The binder, a nanobody, covers a stretch of helix, the loop that follows it and the neighbouring strands on the signal recognition particle 19 kDa protein of an Archaeoglobi archaeon. This surface mixes charged side chains with nonpolar ones and exposed backbone.

Target sequence: MSEMIVYPAYIDATLKKSEGRYIAKRHAVPDPTVEEMMRAAENLGILIEVEREKAYPRQWWKKGRLRVKKTKSKGVVLREIAEEIRKMRAQRS

Starting nanobody: QVQLVESGGGLVQVGGSLRLSCVVSGSIDPYFTNGWYRQAPGKRREMVADISSNGYISYAGSVKGRFTISRDNAKKTSYLQMNNVKPEDTGVYYCRLLYSDSYWGQGTQVTVSS

Predicted structure:
């Protein structure tokens, strides 16, 4: 089974690509938390592990990353996680 | 406090079947990702099967077509049906609930004999 690591920076609309955002800003979400990402990945059936003490190098204060099943290309997986977070946020409003 | 208790392990002949159960108790919602892992002597613990809260199911390639994960939410119980077992299926089987953190059962031994 193929795996990939997902940092909050990868899908964070408040960051530039040079700061770690992997997907286009229009697909990203502002200030995603590892908890939102964990629930999103769980809802999508791809969550493997949450590593709460790991941080993206340029965001040491924003701890946490996921291990997820790499069921599709990296960009597609990340966009699906971001979209799920967006749906979750809309449901709470 | 969450507790996971596996049962149903034991001795089974090659080609036979065995059903494992995992009962979740405590004050936590058991509807997050529930999974079965196994560990053979001298090897790392490996995923066998899991089922997400939305019902998405994944299997390790080595057990696909032979094992089936299911759950009964009313009984807070997860099942692993093991069919056509092989010697390499021998190991300790652990129930896992991933909810904010991982919760693990104590494990139940499965031994496949020829």
């Amino acid at each position: 089974m193929s795996e990939m690591i997902v940092y909050p920076a990868y899908i964070d609309a408040t960051l530039k690509k040079s700061e770690g955002r992997y997907i286009a800003k229009r697909h990203a979400v502002p200030d995603p938390t590892v908890e939102e990402m964990m629930r999103a990945a769980e809802n999508l059936g791809i969550l493997i592990e949450v590593e709460r003490e790991k941080a993206y190098p340029r965001q040491w204060w924003k701890k946490g990353r996921l291990r997820v099943k790499k069921t599709k290309s990296k960009g597609v997986v990340l966009r699906e996680i971001a979209e799920e977070i967006r749906k979750m946020r809309a449901q709470r409003s | 406090q969450v507790q996971l208790v596996e049962s149903g392990g034991g001795l089974v002949q090659v080609g036979g079947s065995l059903r494992l159960s995992c009962v979740v108790s405590g004050s936590i919602d058991p509807y997050f990702t529930n999974g079965w892992y196994r560990q053979a002597p001298g090897k790392r613990r490996e995923m066998v099967a899991d089922i997400s809260s939305n019902g998405y199911i994944s299997y390790a390639g080595s057990v696909k077509g032979r094992f089936t994960i299911s759950r009964d939410n009313a009984k807070k119980t997860s099942y692993l049906q093991m069919n056509n077992v092989k010697p390499e299926d021998t190991g300790v089987y652990y129930c896992r609930l991933l909810y904010s953190d991982s919760y693990w059962g104590q494990g139940t031994q499965v031994t496949v004999s020829s």

All structures and outcomes here are computed predictions, untested by experiment. Residues are numbered sequentially along each chain, not by an antibody scheme. Each trial makes replacements in the nanobody and is compared with the template, meaning the best design so far.

## Trial 1: position 32

If I introduce F32Y, does predicted binding go down?

No, it goes up. In CDR1, F32 only grazes the target's R39 and E42, and Y32 grazes E42 alone. Tyrosine keeps the ring and adds a hydroxyl, but no new bond appears, so the contacts leave the gain unexplained. Y32 enters the template.

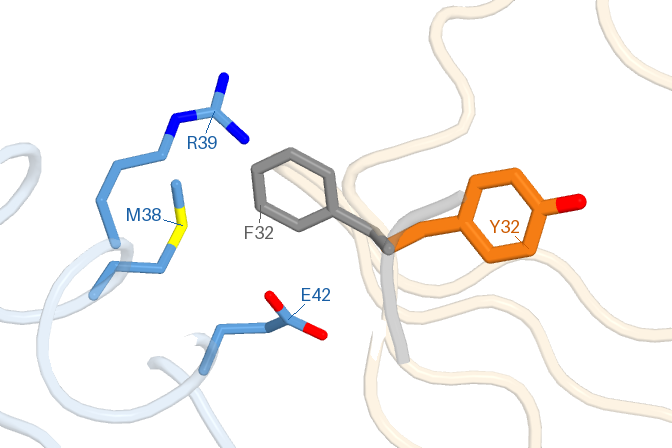
F32Y near target M38, R39 and E42, with the old side chain in gray, the new one in orange and target residues in blue. These views use one predicted model apiece and draw its polar contacts as dashes; the discussion ignores those that don't recur across predictions.

## Trial 2: position 58

Compared with the template, does S58N improve predicted binding?

No, it declines sharply. S58 in CDR2 rests against the target's K69 and hydrogen-bonds to it. With asparagine, no reliable complex is predicted. The longer amide may be unable to reproduce the hydroxyl's geometry. S58 stays.

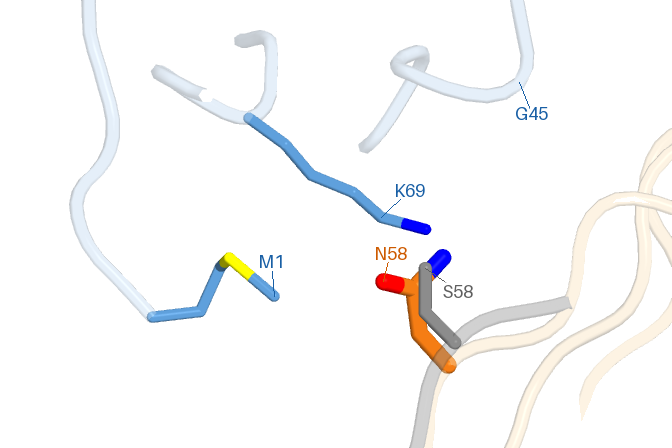
S58N with target M1, G45 and K69.

## Trial 3: positions 31, 96 and 99

Is the Y31I/R96K/Y99L variant predicted to bind less or more avidly than the template?

Less avidly. In CDR3, K96 preserves the arginine's salt bridge to target E49 and hydrogen bond to the backbone of target I48, and the binder's S102 gains a hydrogen bond to E49. However, CDR1's Y31 has a backbone hydrogen bond to target R39, whereas I31 lies against target E42 instead. Y99 in CDR3 also leans on R39, while L99 just brushes target M38. Losing hold of R39 may be the cost, though no replacement is tested alone. None is kept.

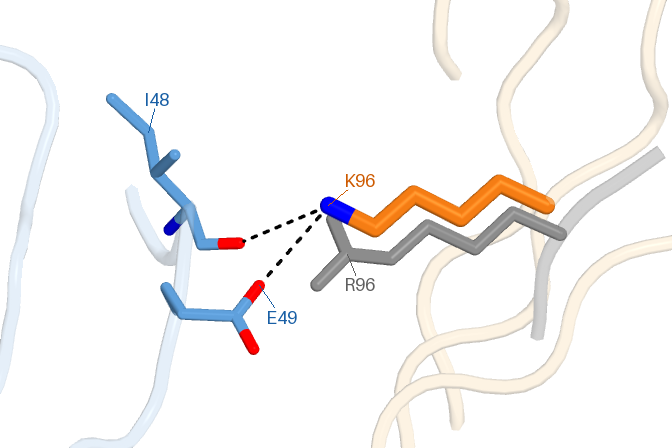
R96K with target I48 and E49.

## Trial 4: position 53

If I introduce S53T, does predicted binding drop?

Yes, steeply. S53 in CDR2 hydrogen-bonds to target E42 through both backbone and side chain. Threonine retains a hydroxyl, yet the variant has no dependable placement on the target. Branching so near the backbone may disturb the paired bonds. The template is unchanged.

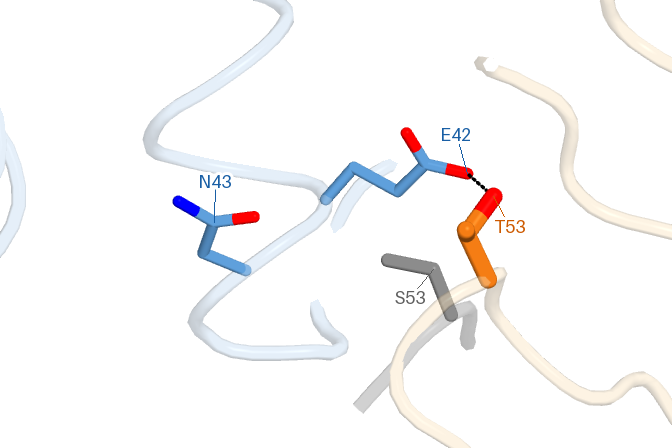
S53T with target E42 and N43.

## Trial 5: positions 52, 53 and 100

Does the S52D/S53V/S100G version improve on the template's predicted binding?

No, it falls far short, and its docking is uncertain. S52D puts a negative charge in CDR2 close to target E42. S53V removes a hydroxyl that bonds to the same glutamate, and S100G removes the CDR3 hydroxyl that bonds to target R52. Any of these could contribute, and all are dropped.

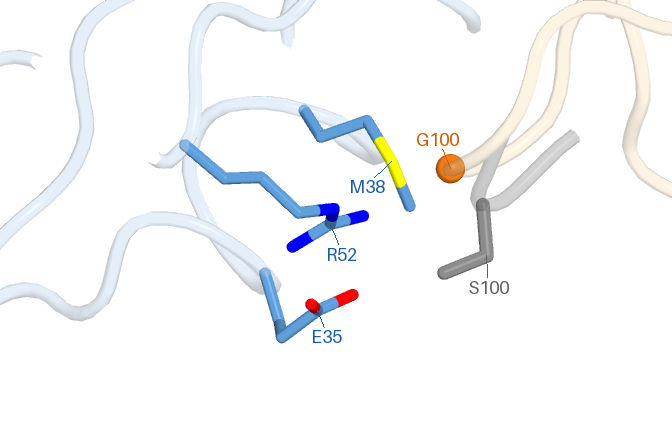
S100G with target E35, M38 and R52, the variant overlaid on the template's pose.

## Trial 6: positions 33, 98 and 99

Is T33I/L98V/Y99I expected to bind less or more avidly than the template?

Far less avidly, with no credible bound arrangement. T33 in CDR1 also holds target E42 by backbone and side chain, and isoleucine cannot supply the side-chain bond. In CDR3, L98V shortens the residue lying on target L47, and Y99I removes the ring from target R39. The effects cannot be separated, and the template stands.

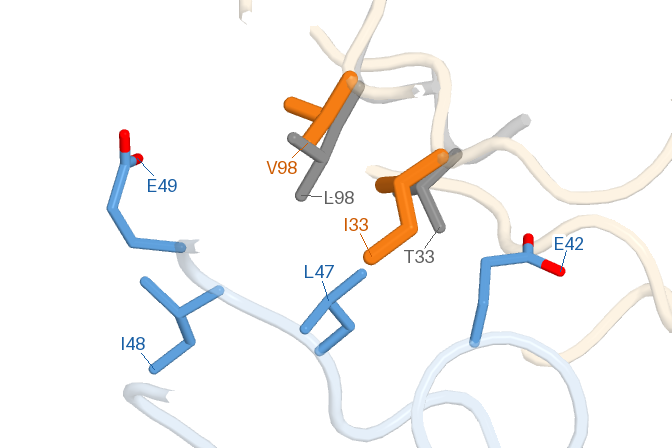
T33I/L98V overlaid on the template's pose, with target E42, L47, I48 and E49.

## Trial 7: positions 33, 99 and 100

If I introduce T33K/Y99Q/S100E, does predicted binding go down?

Yes, a long way. On paper, K33 complements target E42 and E100 complements target R52, while Q99 offers an amide in place of the ring on target R39. Yet no trustworthy complex emerges. Matching charges may not make up for losing the short hydrogen-bonding side chains at 33 and 100, although the cause is not isolated. All three are discarded.

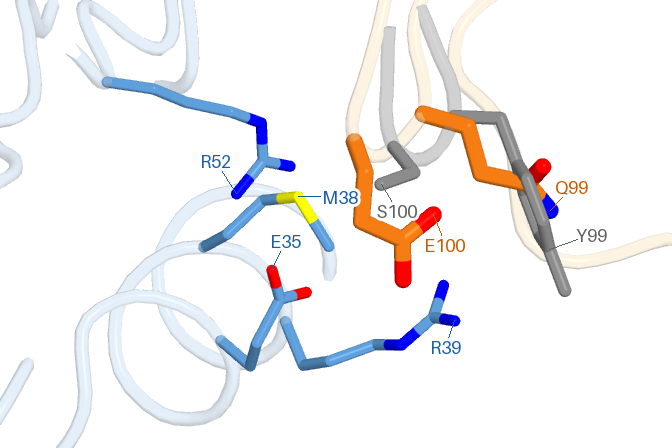
Y99Q/S100E overlaid on the template's pose, with target E35, M38, R39 and R52.

## Trial 8: position 32

Set against the template, does Y32I improve predicted binding?

No, it declines heavily, and the nanobody's placement becomes unreliable. Y32 only skims target E42, so direct contact hardly explains this. Since phenylalanine and tyrosine both support a complex, the ring may help shape CDR1 next to T33. Y32 remains.

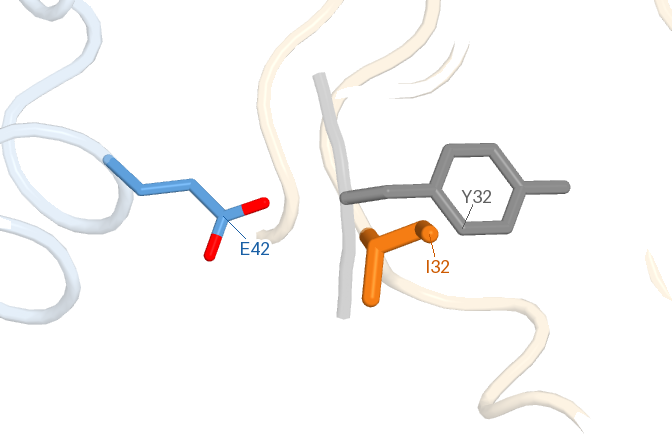
Y32I with target E42.

## Trial 9: position 56

Is the Y56S variant predicted to bind less or more avidly than the template?

Much less avidly. Y56 in CDR2 lies over the target's L44 and G45, where the helix gives way to a loop. Glycine leaves the backbone open to a flat ring, and serine is probably too small to cover it. No convincing complex is found, and Y56 is retained.

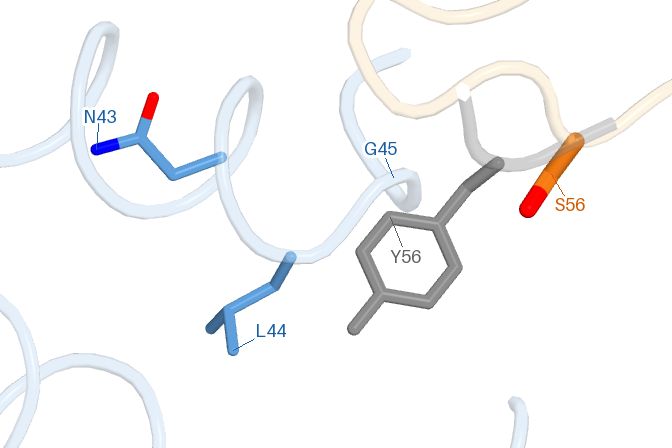
Y56S with target N43, L44 and G45.

## Trial 10: position 52

If I introduce S52E, does predicted binding fall?

Yes, it falls hard, leaving no clear binding mode. The binder's S52 sits at the edge of contact with target E42 and G45. Glutamate brings both bulk and a like charge toward E42, and either could be responsible. The serine stays.

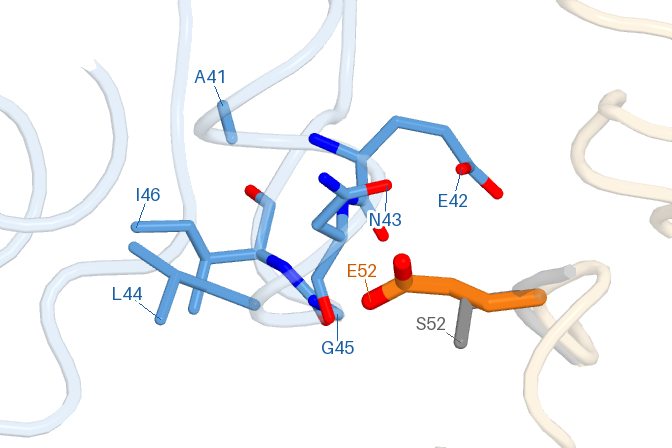
S52E overlaid on the template's pose, with the target stretch from A41 to I46.

## Trial 11: position 53

Compared with the template, does S53R bind better in the prediction?

No, far worse. Arginine might seem a natural partner for target E42, but the variant is not docked with any certainty. Its charge sits at the end of a long chain, which may overshoot the glutamate that serine bonds at close range. It is not adopted.

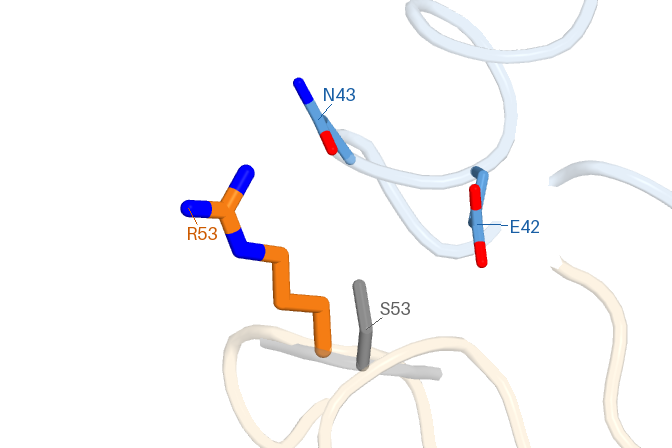
S53R with target E42 and N43.

## Trial 12: position 96

Is R96Y expected to bind less or more avidly than the template?

Far less avidly, with no secure fit. R96 reaches the target's strand, bonding to the I48 backbone and pairing with E49. Lysine keeps both interactions in trial 3, whereas tyrosine cannot form the salt bridge, which suggests a need for a long, positive side chain. R96 is kept.

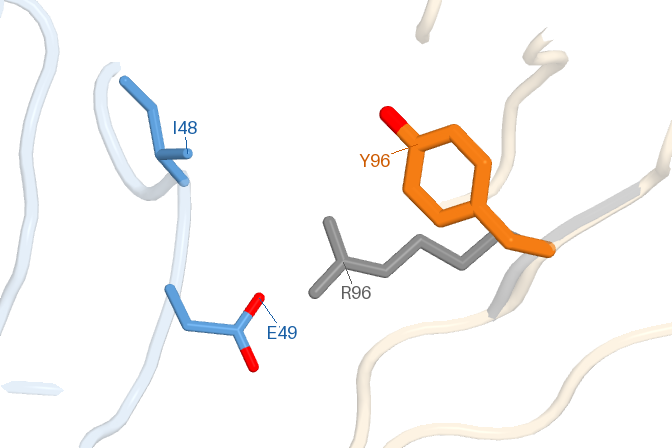
R96Y overlaid on the template's pose, with target I48 and E49.

## Trial 13: position 56

If I introduce Y56N, does predicted binding go down?

Yes, greatly, and the bound arrangement is in doubt. Like serine, asparagine is polar and much smaller than the ring covering target L44 and G45. The two results suggest that a broad packing surface matters here. Y56 stays.

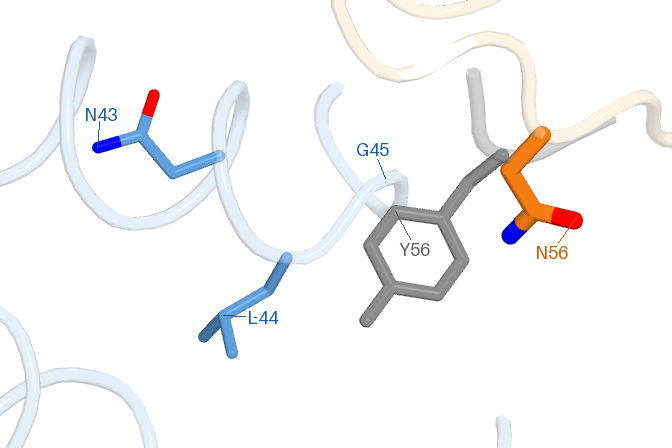
Y56N with target N43, L44 and G45.

## Trial 14: positions 54, 99 and 100

Does the N54R/Y99S/S100L version improve on the template's predicted binding?

Yes, by a wide margin. In CDR2, N54 hydrogen-bonds to the backbone of target N43; R54 instead lies along N43 and reaches target E84 for a salt bridge. S99 gives up the tyrosine's packing on target R39 and only brushes M38, R39, L47 and V50. L100 trades the serine's hydrogen bonds to target R52 for packing against it, plausible because arginine has a nonpolar stem.

Elsewhere, the binder's D29 gains a salt bridge to target R39, and L98 now also meets target I48. The new charge pairs and closer packing may outweigh the lost bonds, but no single replacement can be credited. All three enter the template.

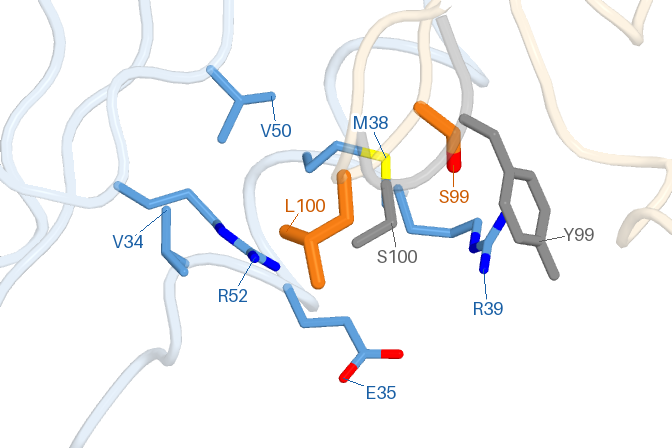
Y99S/S100L with target V34, E35, M38, R39, V50 and R52.

## Trial 15: position 53

Is the S53H variant predicted to bind less or more avidly than the template?

More avidly. H53 keeps both the backbone and side-chain hydrogen bonds to target E42 and adds packing against E42 and N43, although the binder's D29 loses its salt bridge to target R39. Histidine may fit because it is a flat hydrogen-bond donor, without threonine's early branch or arginine's length, though those were tried on an earlier template. H53 is carried forward.

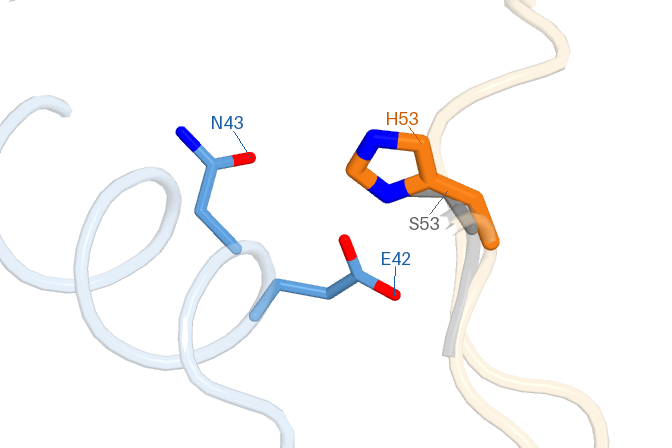
S53H with target E42 and N43.

## Trial 16: position 58

If I introduce S58N into this template, does predicted binding drop?

Yes, sharply, as in trial 2. This time the contacts can be read: N58 touches target K69 and M1 but lacks the serine's hydrogen bond to K69, and the framework's M47 loses its packing on M1. The larger side chain seems to cost a bond and displace a neighbour. S58 remains.

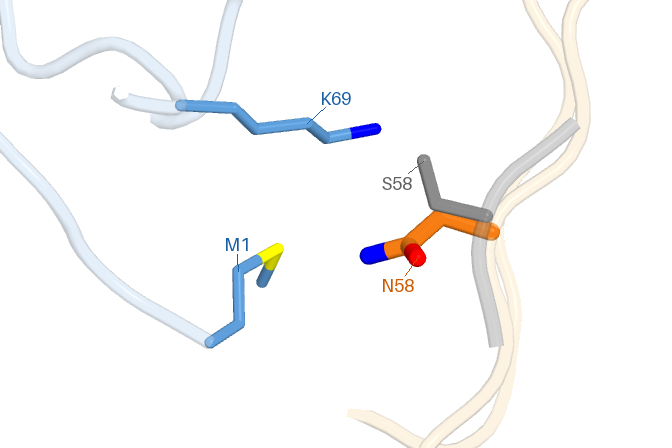
S58N with target M1 and K69.

## Trial 17: position 52

Compared with the template, does S52H improve predicted binding?

No, it declines steeply, with no reliable complex. Histidine is not acidic, so repulsion from target E42 cannot account for every loss at this position. More likely, the gap beside target E42 and G45 is too tight for a ring. The template is unchanged.

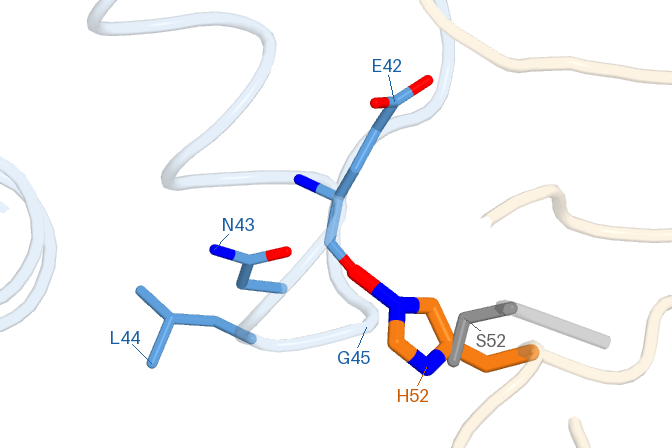
S52H with target E42, N43, L44 and G45.

## Trial 18: position 52

Is S52T expected to bind less or more avidly than the template?

Much less avidly, and its placement is uncertain. Threonine keeps the hydroxyl and adds just a methyl group near target E42 and G45. Every replacement tried here is larger than serine, pointing to limited room at the interface or within CDR2 itself. S52 stays.

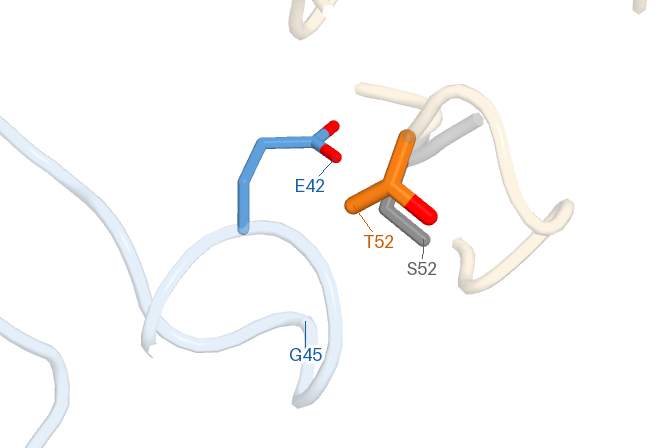
S52T with target E42 and G45.

## Trial 19: position 99

If I introduce S99R, does predicted binding go down?

Yes, considerably. R99 grazes target M38 and V50, loses the serine's light contacts with R39 and L47, and gains no bond. Across the interface, the binder's S58 stops packing against target K69. Size alone is an unlikely cause, since tyrosine is accommodated earlier; a positive charge near target R39 may be unfavorable. S99 is kept.

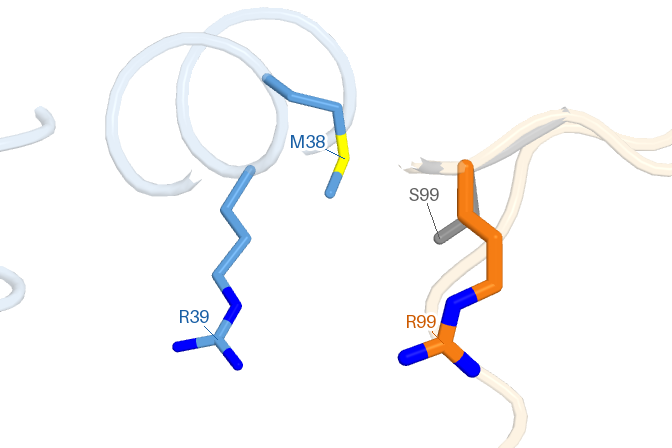
S99R with target M38 and R39.

## What the target wants from a binder

The best design carries F32Y/S53H/N54R/Y99S/S100L. It is predicted to bind far better than the starting nanobody, and its interface is modelled with confidence.

Final nanobody: QVQLVESGGGLVQVGGSLRLSCVVSGSIDPYYTNGWYRQAPGKRREMVADISHRGYISYAGSVKGRFTISRDNAKKTSYLQMNNVKPEDTGVYYCRLLSLDSYWGQGTQVTVSS

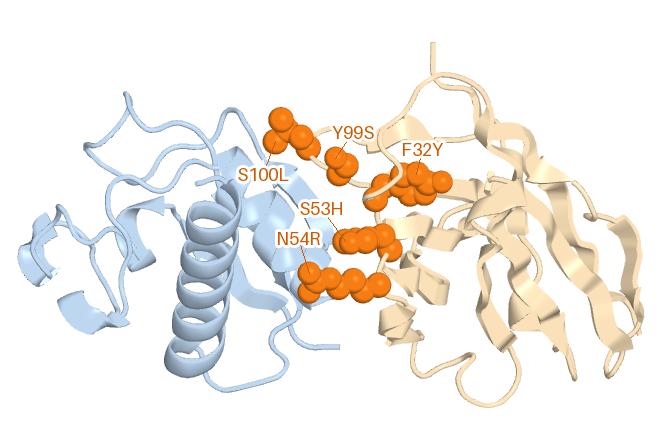
The final complex, with the target in pale blue, the binder in pale orange and side chains that differ from the start as orange spheres.

The predictions favor a binder that surrounds target E42 with close hydrogen bonds, here from T33 and H53, while the backbone of Y31 holds target R39. Around that centre they favor complementary charges: the binder's D50, R54, R96 and D101 pair with the target's K69, E84, E49 and R52, respectively. The small hydroxyl of S58 adds a bond to target K69.

Packing completes the modelled interface, with the ring of Y56 over target L44 and G45, L98 along target L47 to E49, L100 against target E35 and R52, and M47 on target M1. The evidence for R54, S99 and L100 applies to them as a group.

Light contact does not make a position free to change: the predictions favor an aromatic ring at binder position 32 and serine at 52. They count against larger residues at 52, threonine or arginine at 53, small polar residues at 56, asparagine at 58, tyrosine at 96 and arginine at 99. An opposite charge appears to help only where the side chain's length and shape also suit the site.